# A nanobody interface on a DinI family protein

The starting design is a 116-residue nanobody (VHH) that lies along a helix of its target, a DinI family protein, and reaches the strands beside it.

Target sequence: MRIEISIAKEKISKMPKGSTEALKQEMTRRVSKRYDDVEVIVKSASNDGLSVFRVTDKDEAKAFVQETLQDTWENADDWFVQ

Starting binder sequence: QVQLVESGGGLVQPRGSLRLSCAASGFSVRLARMSWYRQAPGKEREMVSTIFSTDGRTNYSDSVKGRFTISRDNAKNTVYLHMNSLKPEDTAVYYCNADSFFNNPWGQGTQVTVSS

Predicted starting complex, target first:
């Protein structure tokens, strides 16, 4: 499974240093509980986005990853120590 | 278009009750951390209550614990604030906010006035 998380440039510029790497690691940790061979890419882009590749159950996998991203995002204090 | 619309504010006597509603469009309240904030005249906006997206756990400010209850109706895409035992100090404009990876909208607010 490959997950690409795009963060809008104006949003990423306001994020704490190291937070994008921490997001990558935490998403990898959480998604790996359910899926094998998880690769997470966090990148700067024009718009926020989420894409999921290399998976057989695409609709189910994307729904799970989207929920996981939201839980991770809204609970940043649980996994990111600045 | 992503939008939040608050309603249910009004004038109420001390120890009275109100229910505020926050109707969302353009996104699902199930996929956002939903919060109520309030701002009294001359004061900074403060958090009142939050409901988390996945497990639905709730947080409250100390000033409203035991009196206010946040709830969510995913089918109606709406969040509520049930306010009981209202005090003059609760007088403020109440705002709904969503915090999601994709969107962070605010509503326009609904006035709550508690007077004798």
């Amino acid at each position: 499974m490959r997950i690409e998380i795009s963060i809008a440039k104006e949003k990423i510029s306001k994020m704490p240093k190291g937070s994008t790497e921490a997001l990558k690691q935490e998403m990898t940790r959480r998604v790996s509980k359910r899926y094998d061979d998880v690769e997470v890419i966090v990148k700067s882009a024009s718009n926020d986005g989420l894409s999921v590749f290399r998976v057989t159950d695409k609709d189910e996998a994307k729904a799970f990853v989207q929920e996981t991203l939201q839980d991770t995002w809204e609970n940043a204090d649980d996994w990111f120590v600045q | 278009q992503v939008q939040l619309v608050e309603s249910g504010g009004g004038l109420v006597q001390p120890r009275g009750s109100l229910r505020l509603s926050c109707a969302a469009s353009g996104f699902s309240v199930r996929l956002a951390r939903m919060s109520w904030y309030r701002q009294a005249p001359g004061k900074e906006r403060e958090m009142v209550s939050t409901i988390f997206s996945t497990d639905g756990r709730t947080n409250y400010s100390d000033s409203v614990k035991g009196r206010f209850t946040i709830s969510r109706d995913n089918a109606k895409n709406t969040v509520y604030l049930h306010m009981n035992s209202l005090k003059p100090e609760d007088t403020a404009v109440y705002y709904c906010n969503a915090d999601s990876f994709f969107n962070n909208p605010w509503g326009q607010g609904t006035q709550v006035t508690v007077s004798s």

Every structure and binding effect described here is predicted by computation, not measured. Numbering runs sequentially along each chain and follows no antibody scheme.

In the binder's CDR1, R30 forms a salt bridge with target E67, L31 rests against the same glutamate, and R33 hydrogen bonds to target E74. In CDR2, S53 also bonds to target E74, F52 lies against target E74 and N75, T54 meets target D71, and R57 bonds to target N75. In CDR3, the D99 backbone bonds to target Q70, F101 sits among target I5, I7, L69 and W73, and F102 covers target D48 and G49.

All substitutions are in the binder. Each variant is built on the running best, initially the starting design, and replaces it only by improving on it.

## CDR3 and the neighboring loops

F102→Y adds a hydroxyl to the ring that lies on target D48 and G49. The variant is predicted to outperform the starting design and becomes the running best. Y102 keeps only the D48 contact, while binder F101 now reaches D48 too. A small resettling of the loop may explain the gain.

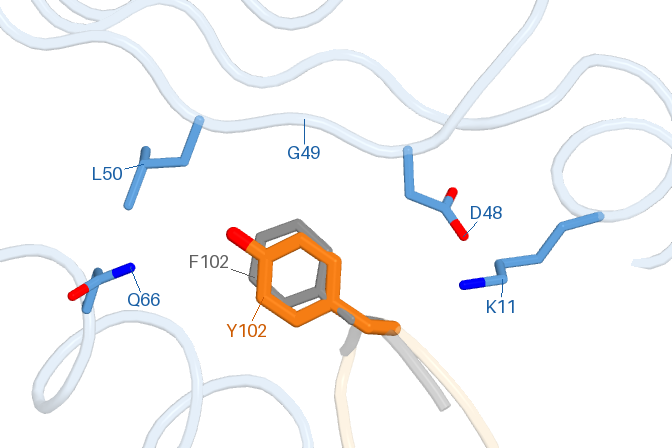
F102→Y near target D48 and G49, with the old side chain gray, the new one orange and target residues blue. These views use one predicted model apiece and draw its polar contacts as dashes; the text goes by what most predictions agree on, which may be fewer bonds.

R33→G, F52→Y, S100→I and Y102→R come together. Binder R33 bonds to target E74, F52 lies on E74 and N75, S100 grazes target Q70 and W73, and Y102 rests on target D48. The variant's affinity is estimated to be far lower than that of the running best. No reliable binding pose emerges. Losing the arginine at acidic E74 is a plausible cause, but no substitution is isolated.

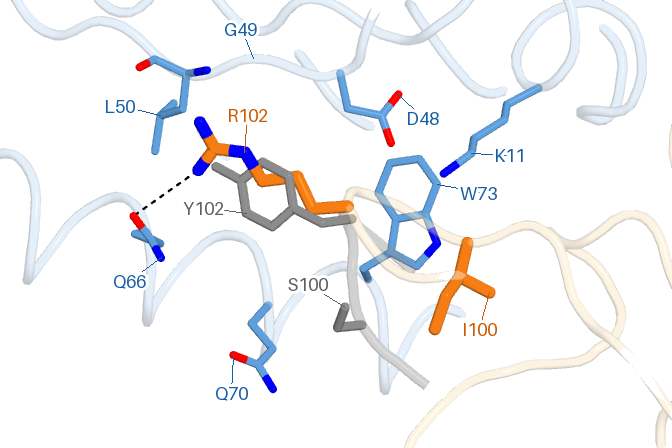
Y102→R and S100→I with target D48, G49, Q70 and W73.

Another variant combines L31→F, F52→R, D99→Y and Y102→F. On the target, the old residues touch E67, the E74–N75 pair, Q70 and D48, respectively. The set is predicted to stabilize binding, and all four substitutions carry forward.

Binder F31 spans target Q66 and E67. Y99 keeps the backbone bond to target Q70 and lays its ring against W73 and E74, while F102 again covers target G49 as well as D48. R52 only skims the target, and binder R57 loses its bond to N75. Added aromatic packing and one less negative charge near an acidic helix could both help, though the credit belongs to the set.

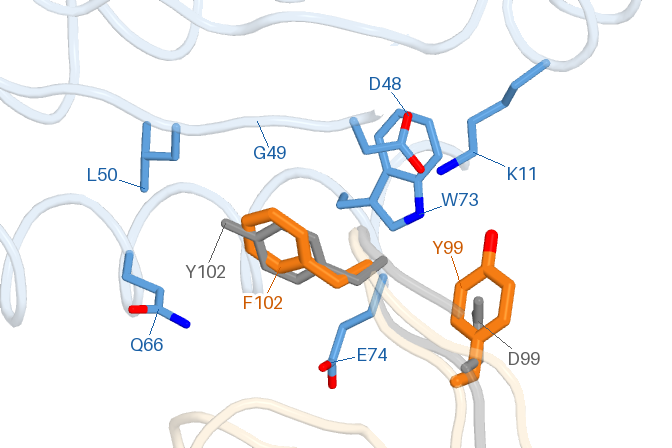
Y102→F and D99→Y with target D48, G49, W73 and E74.

## Around target W73 and E74

Y99→N replaces the ring lying against target W73 and E74 with a small amide. The variant's modelled grip on the target loosens sharply, and its placement becomes uncertain. Asparagine probably cannot replace the ring's broad packing surface. The contacts do not explain why the similarly sized aspartate supports a pose in earlier designs, although the surrounding sequence differs there.

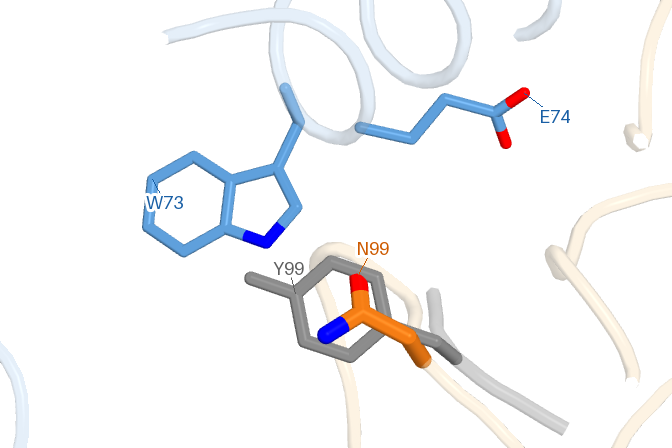
Y99→N beside target W73 and E74.

R52→G removes a long side chain that makes only glancing contact with target E74, N75 and D78. This binder is expected to outperform the running best and takes its place. G52 merely brushes E74. Despite the acids nearby, the arginine forms no salt bridge, so removing it may relieve crowding or let CDR2 settle at little cost.

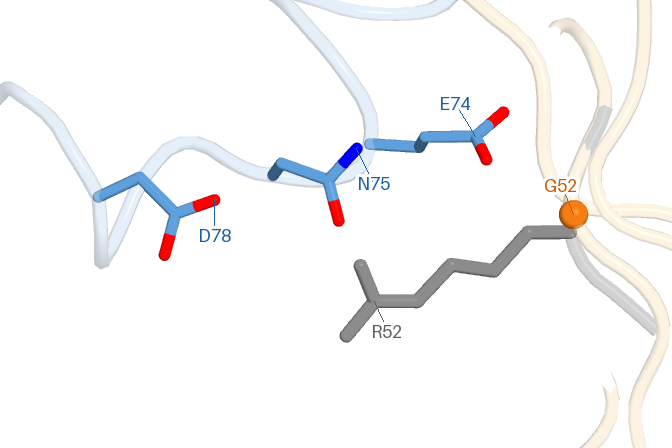
R52→G near target E74, N75 and D78.

## The hydrophobic pocket and the acidic helix face

R30→K, F31→H, S53→H and F101→L are made at once. Binder R30 pairs with target E67, F31 lies on Q66 and E67, and S53 bonds to E74. F101 occupies the pocket of target I5, I7, D48, L69 and W73, with backbone bonds to K11 and Q70. With this set, predicted binding comes out much weaker than for the running best. The binder has no dependable pose. Leucine may underfill the pocket, or histidine may crowd position 53, but the effects cannot be separated.

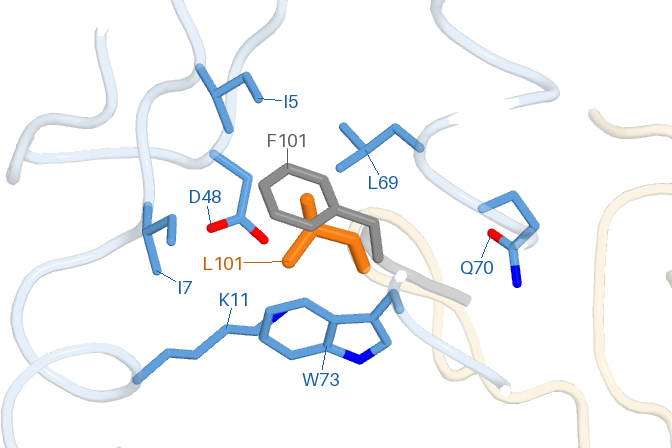
F101→L among target I5, I7, L69 and W73.

A32→R, T54→S, F101→Y and F102→L form another set. Binder A32 grazes target Q70 and E74, T54 meets target D71, and the phenylalanines occupy the pocket and the adjacent D48–G49 surface. The variant is predicted to underperform the running best by a wide margin, with no well-defined complex. Burying a hydroxyl in the largely nonpolar pocket could be costly, as could fitting arginine into an alanine's space. Neither is tested alone.

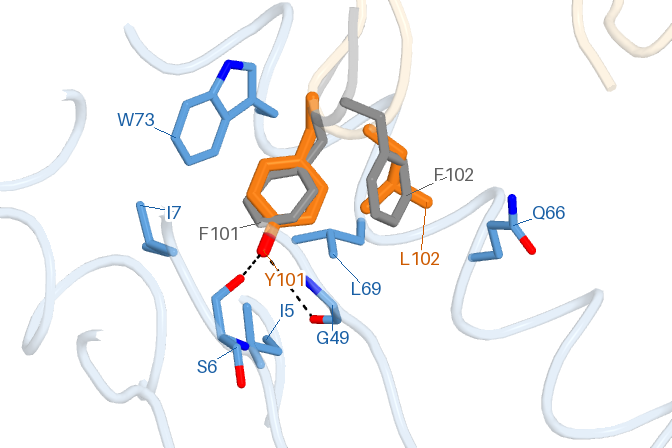
F101→Y and F102→L with target I5, I7, G49, L69 and W73.

T54→E exchanges the small neutral residue resting on target D71 for an acid. Affinity is estimated to be far below that of the running best. The new carboxylate lies close to that of D71, so repulsion between like charges is the likely reason.

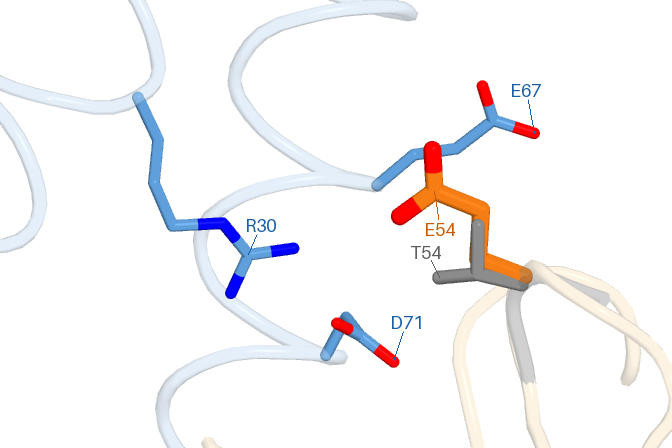
T54→E near target E67 and D71.

F31→K, R33→K, S100→N and F102→D arrive together. On the target, the old residues contact Q66 and E67, bond to E74, skim Q70 and W73, and cover D48 and G49, respectively. The computed effect on binding is strongly destabilizing, and no trustworthy pose is found. The set removes aromatic packing, gives up arginine's hydrogen-bonding geometry and puts an acid where it could face target D48. Any of these might contribute.

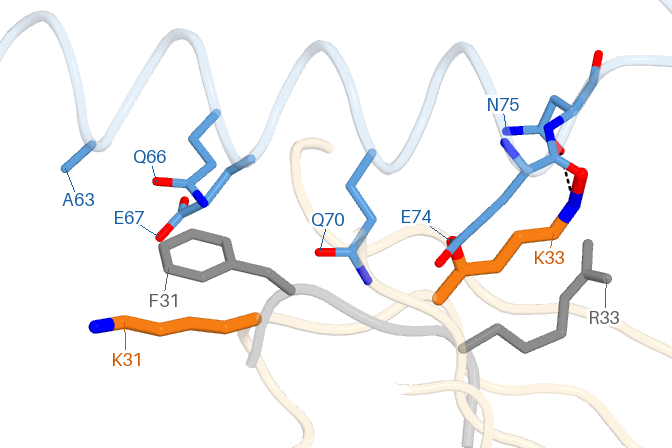
R33→K and F31→K with target Q66, E67, Q70 and E74.

S53→I alters a serine that bonds to target E74 through both its backbone and its hydroxyl. The variant's predicted grip loosens greatly, leaving its position on the target unresolved. Isoleucine cannot supply the side-chain hydrogen bond, and its branched bulk may also fit poorly against the helix.

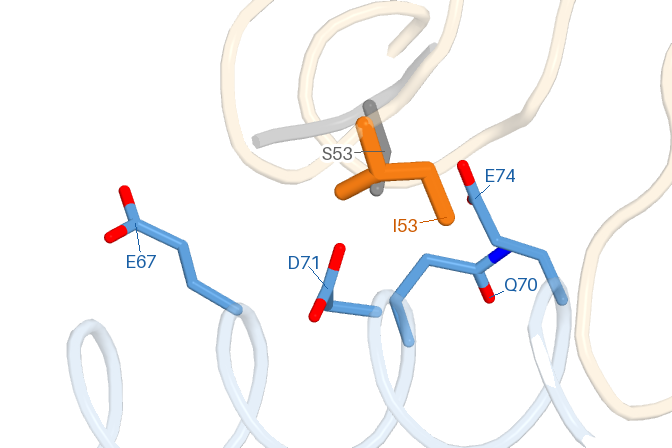
S53→I laid onto the earlier design's pose, with target Q70, D71 and E74.

## The central helix and the loops facing it

Y99→F takes the hydroxyl off the ring lying against target W73 and E74. The binder is predicted to perform about like the running best, so Y99 stays. F99 keeps the same packing and the backbone bond to target Q70, suggesting that the ring matters and the hydroxyl adds little.

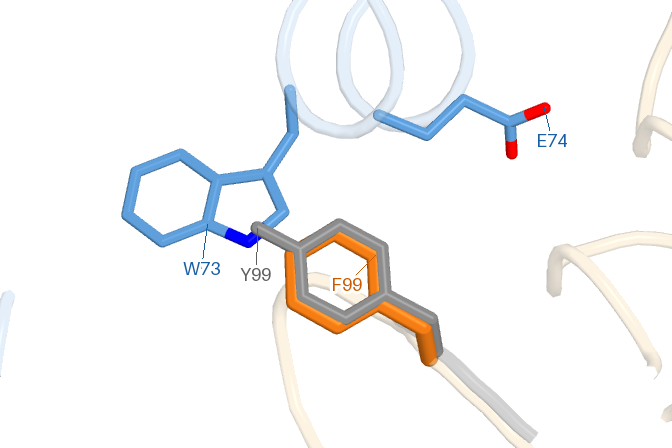
Y99→F beside target W73 and E74.

D55→G changes a CDR2 residue with no persistent target contact. With this substitution, modelled binding comes out stronger, and the variant becomes the running best. G55 makes no lasting contact either, but binder R57 regains its hydrogen bond to target N75 and forms a salt bridge with target D78. Glycine may let the loop bend to present R57, and removing a negative charge may also suit this acidic surface.

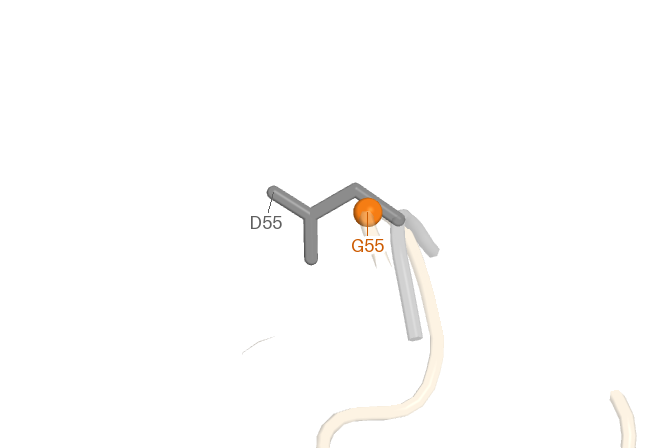
D55→G, with no target residue close enough to be drawn.

F101→S puts a small polar residue in place of the ring seated among target I5, I7, L69 and W73. The variant is expected to fall far short of the running best, and no convincing pose remains. Serine presumably leaves the pocket empty. This single substitution supports reading F101 as a hydrophobic anchor.

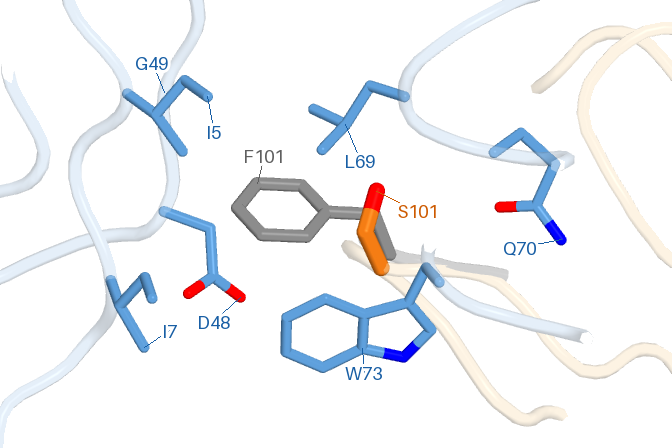
F101→S among target I5, I7, L69 and W73.

S53→A removes just the hydroxyl that bonds to target E74. The variant's estimated affinity is much lower than that of the running best. A53 retains the backbone bond to E74 and touches target Q70, but the side-chain bond is gone. Since small alanine and bulky isoleucine both fare badly, the missing hydroxyl is the likeliest shared cause.

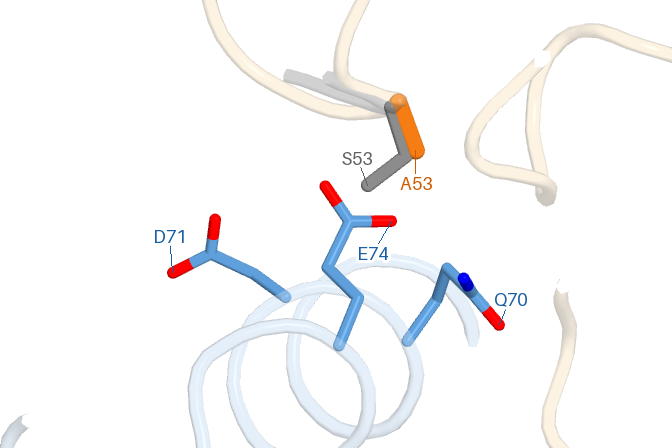
S53→A with target Q70, D71 and E74.

Y99→L swaps the ring on target W73 and E74 for a branched aliphatic side chain. The change is predicted to destabilize binding. L99 preserves the backbone bond to target Q70 but loses the packing. With phenylalanine matching tyrosine and asparagine faring far worse, the position appears to favor a broad aromatic face over hydrophobicity alone.

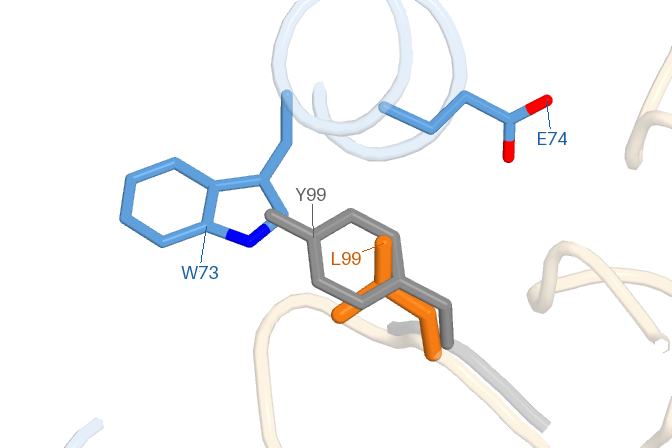
Y99→L beside target W73 and E74.

S100→A trims a residue in only faint contact with target Q70 and W73. The variant's computed grip loosens relative to the running best. A100 makes the same faint contacts, so the interface does not explain the loss.

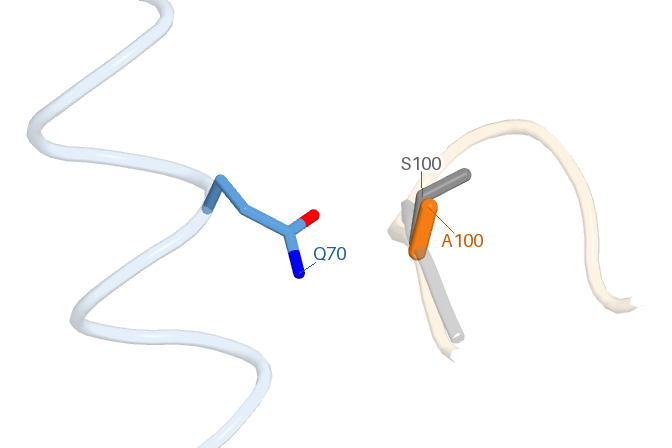
S100→A near target Q70.

## CDR1 at target Q66 and E67

F31→N replaces the ring spanning target Q66 and E67 with an amide. The binder is predicted to underperform the running best. N31 only grazes target Q66, E67 and Q70, and binder R57 loses its bonds to target N75 and D78. The ring probably supplies useful packing and may help hold the binder at an angle that suits CDR2.

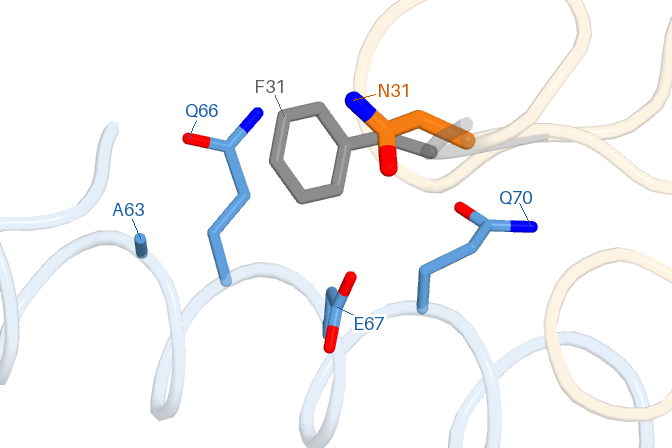
F31→N with target A63, Q66, E67 and Q70.

## The resulting complex

The best design overall is the D55→G variant. It differs from the start by L31→F, F52→G, D55→G and D99→Y, with position 102 back at phenylalanine. It is predicted to bind far better than the starting design, and its interface is modelled with confidence.

Final binder sequence: QVQLVESGGGLVQPRGSLRLSCAASGFSVRFARMSWYRQAPGKEREMVSTIGSTGGRTNYSDSVKGRFTISRDNAKNTVYLHMNSLKPEDTAVYYCNAYSFFNNPWGQGTQVTVSS

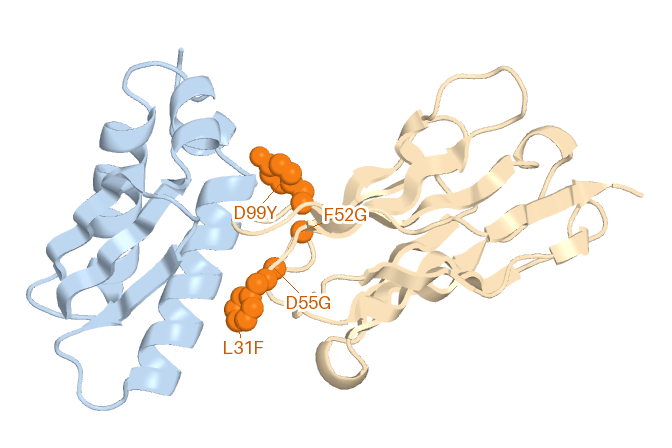
The whole final complex, with the target pale blue, the binder pale orange and side chains that differ from the start as orange spheres.

## What the target wants from a binder

The predictions favor aromatic packing alongside well-placed hydrogen bond donors and positive charges. Binder position 101 suits phenylalanine, which fills the pocket of target I5, I7, L69 and W73. Position 99 suits tyrosine or phenylalanine against target W73 and E74, and position 31 suits phenylalanine across target Q66 and E67. Either ring works at 102 beside target D48, with tyrosine ahead in the only direct comparison.

On the acidic helix, the predictions favor serine at binder position 53, with its hydroxyl bonded to target E74, and neutral threonine at 54, which hydrogen bonds to target D71 in the final model. Binder R30, R33 and R57 engage target E67, E74 and the N75–D78 pair, respectively, though none is substituted alone. Glycine is favored over arginine at 52 and over aspartate at 55, and serine over alanine at 100.

The predictions argue against placing an acid next to target D71, removing the hydroxyl at binder position 53, or trading the rings at 31, 99 and 101 for small polar side chains.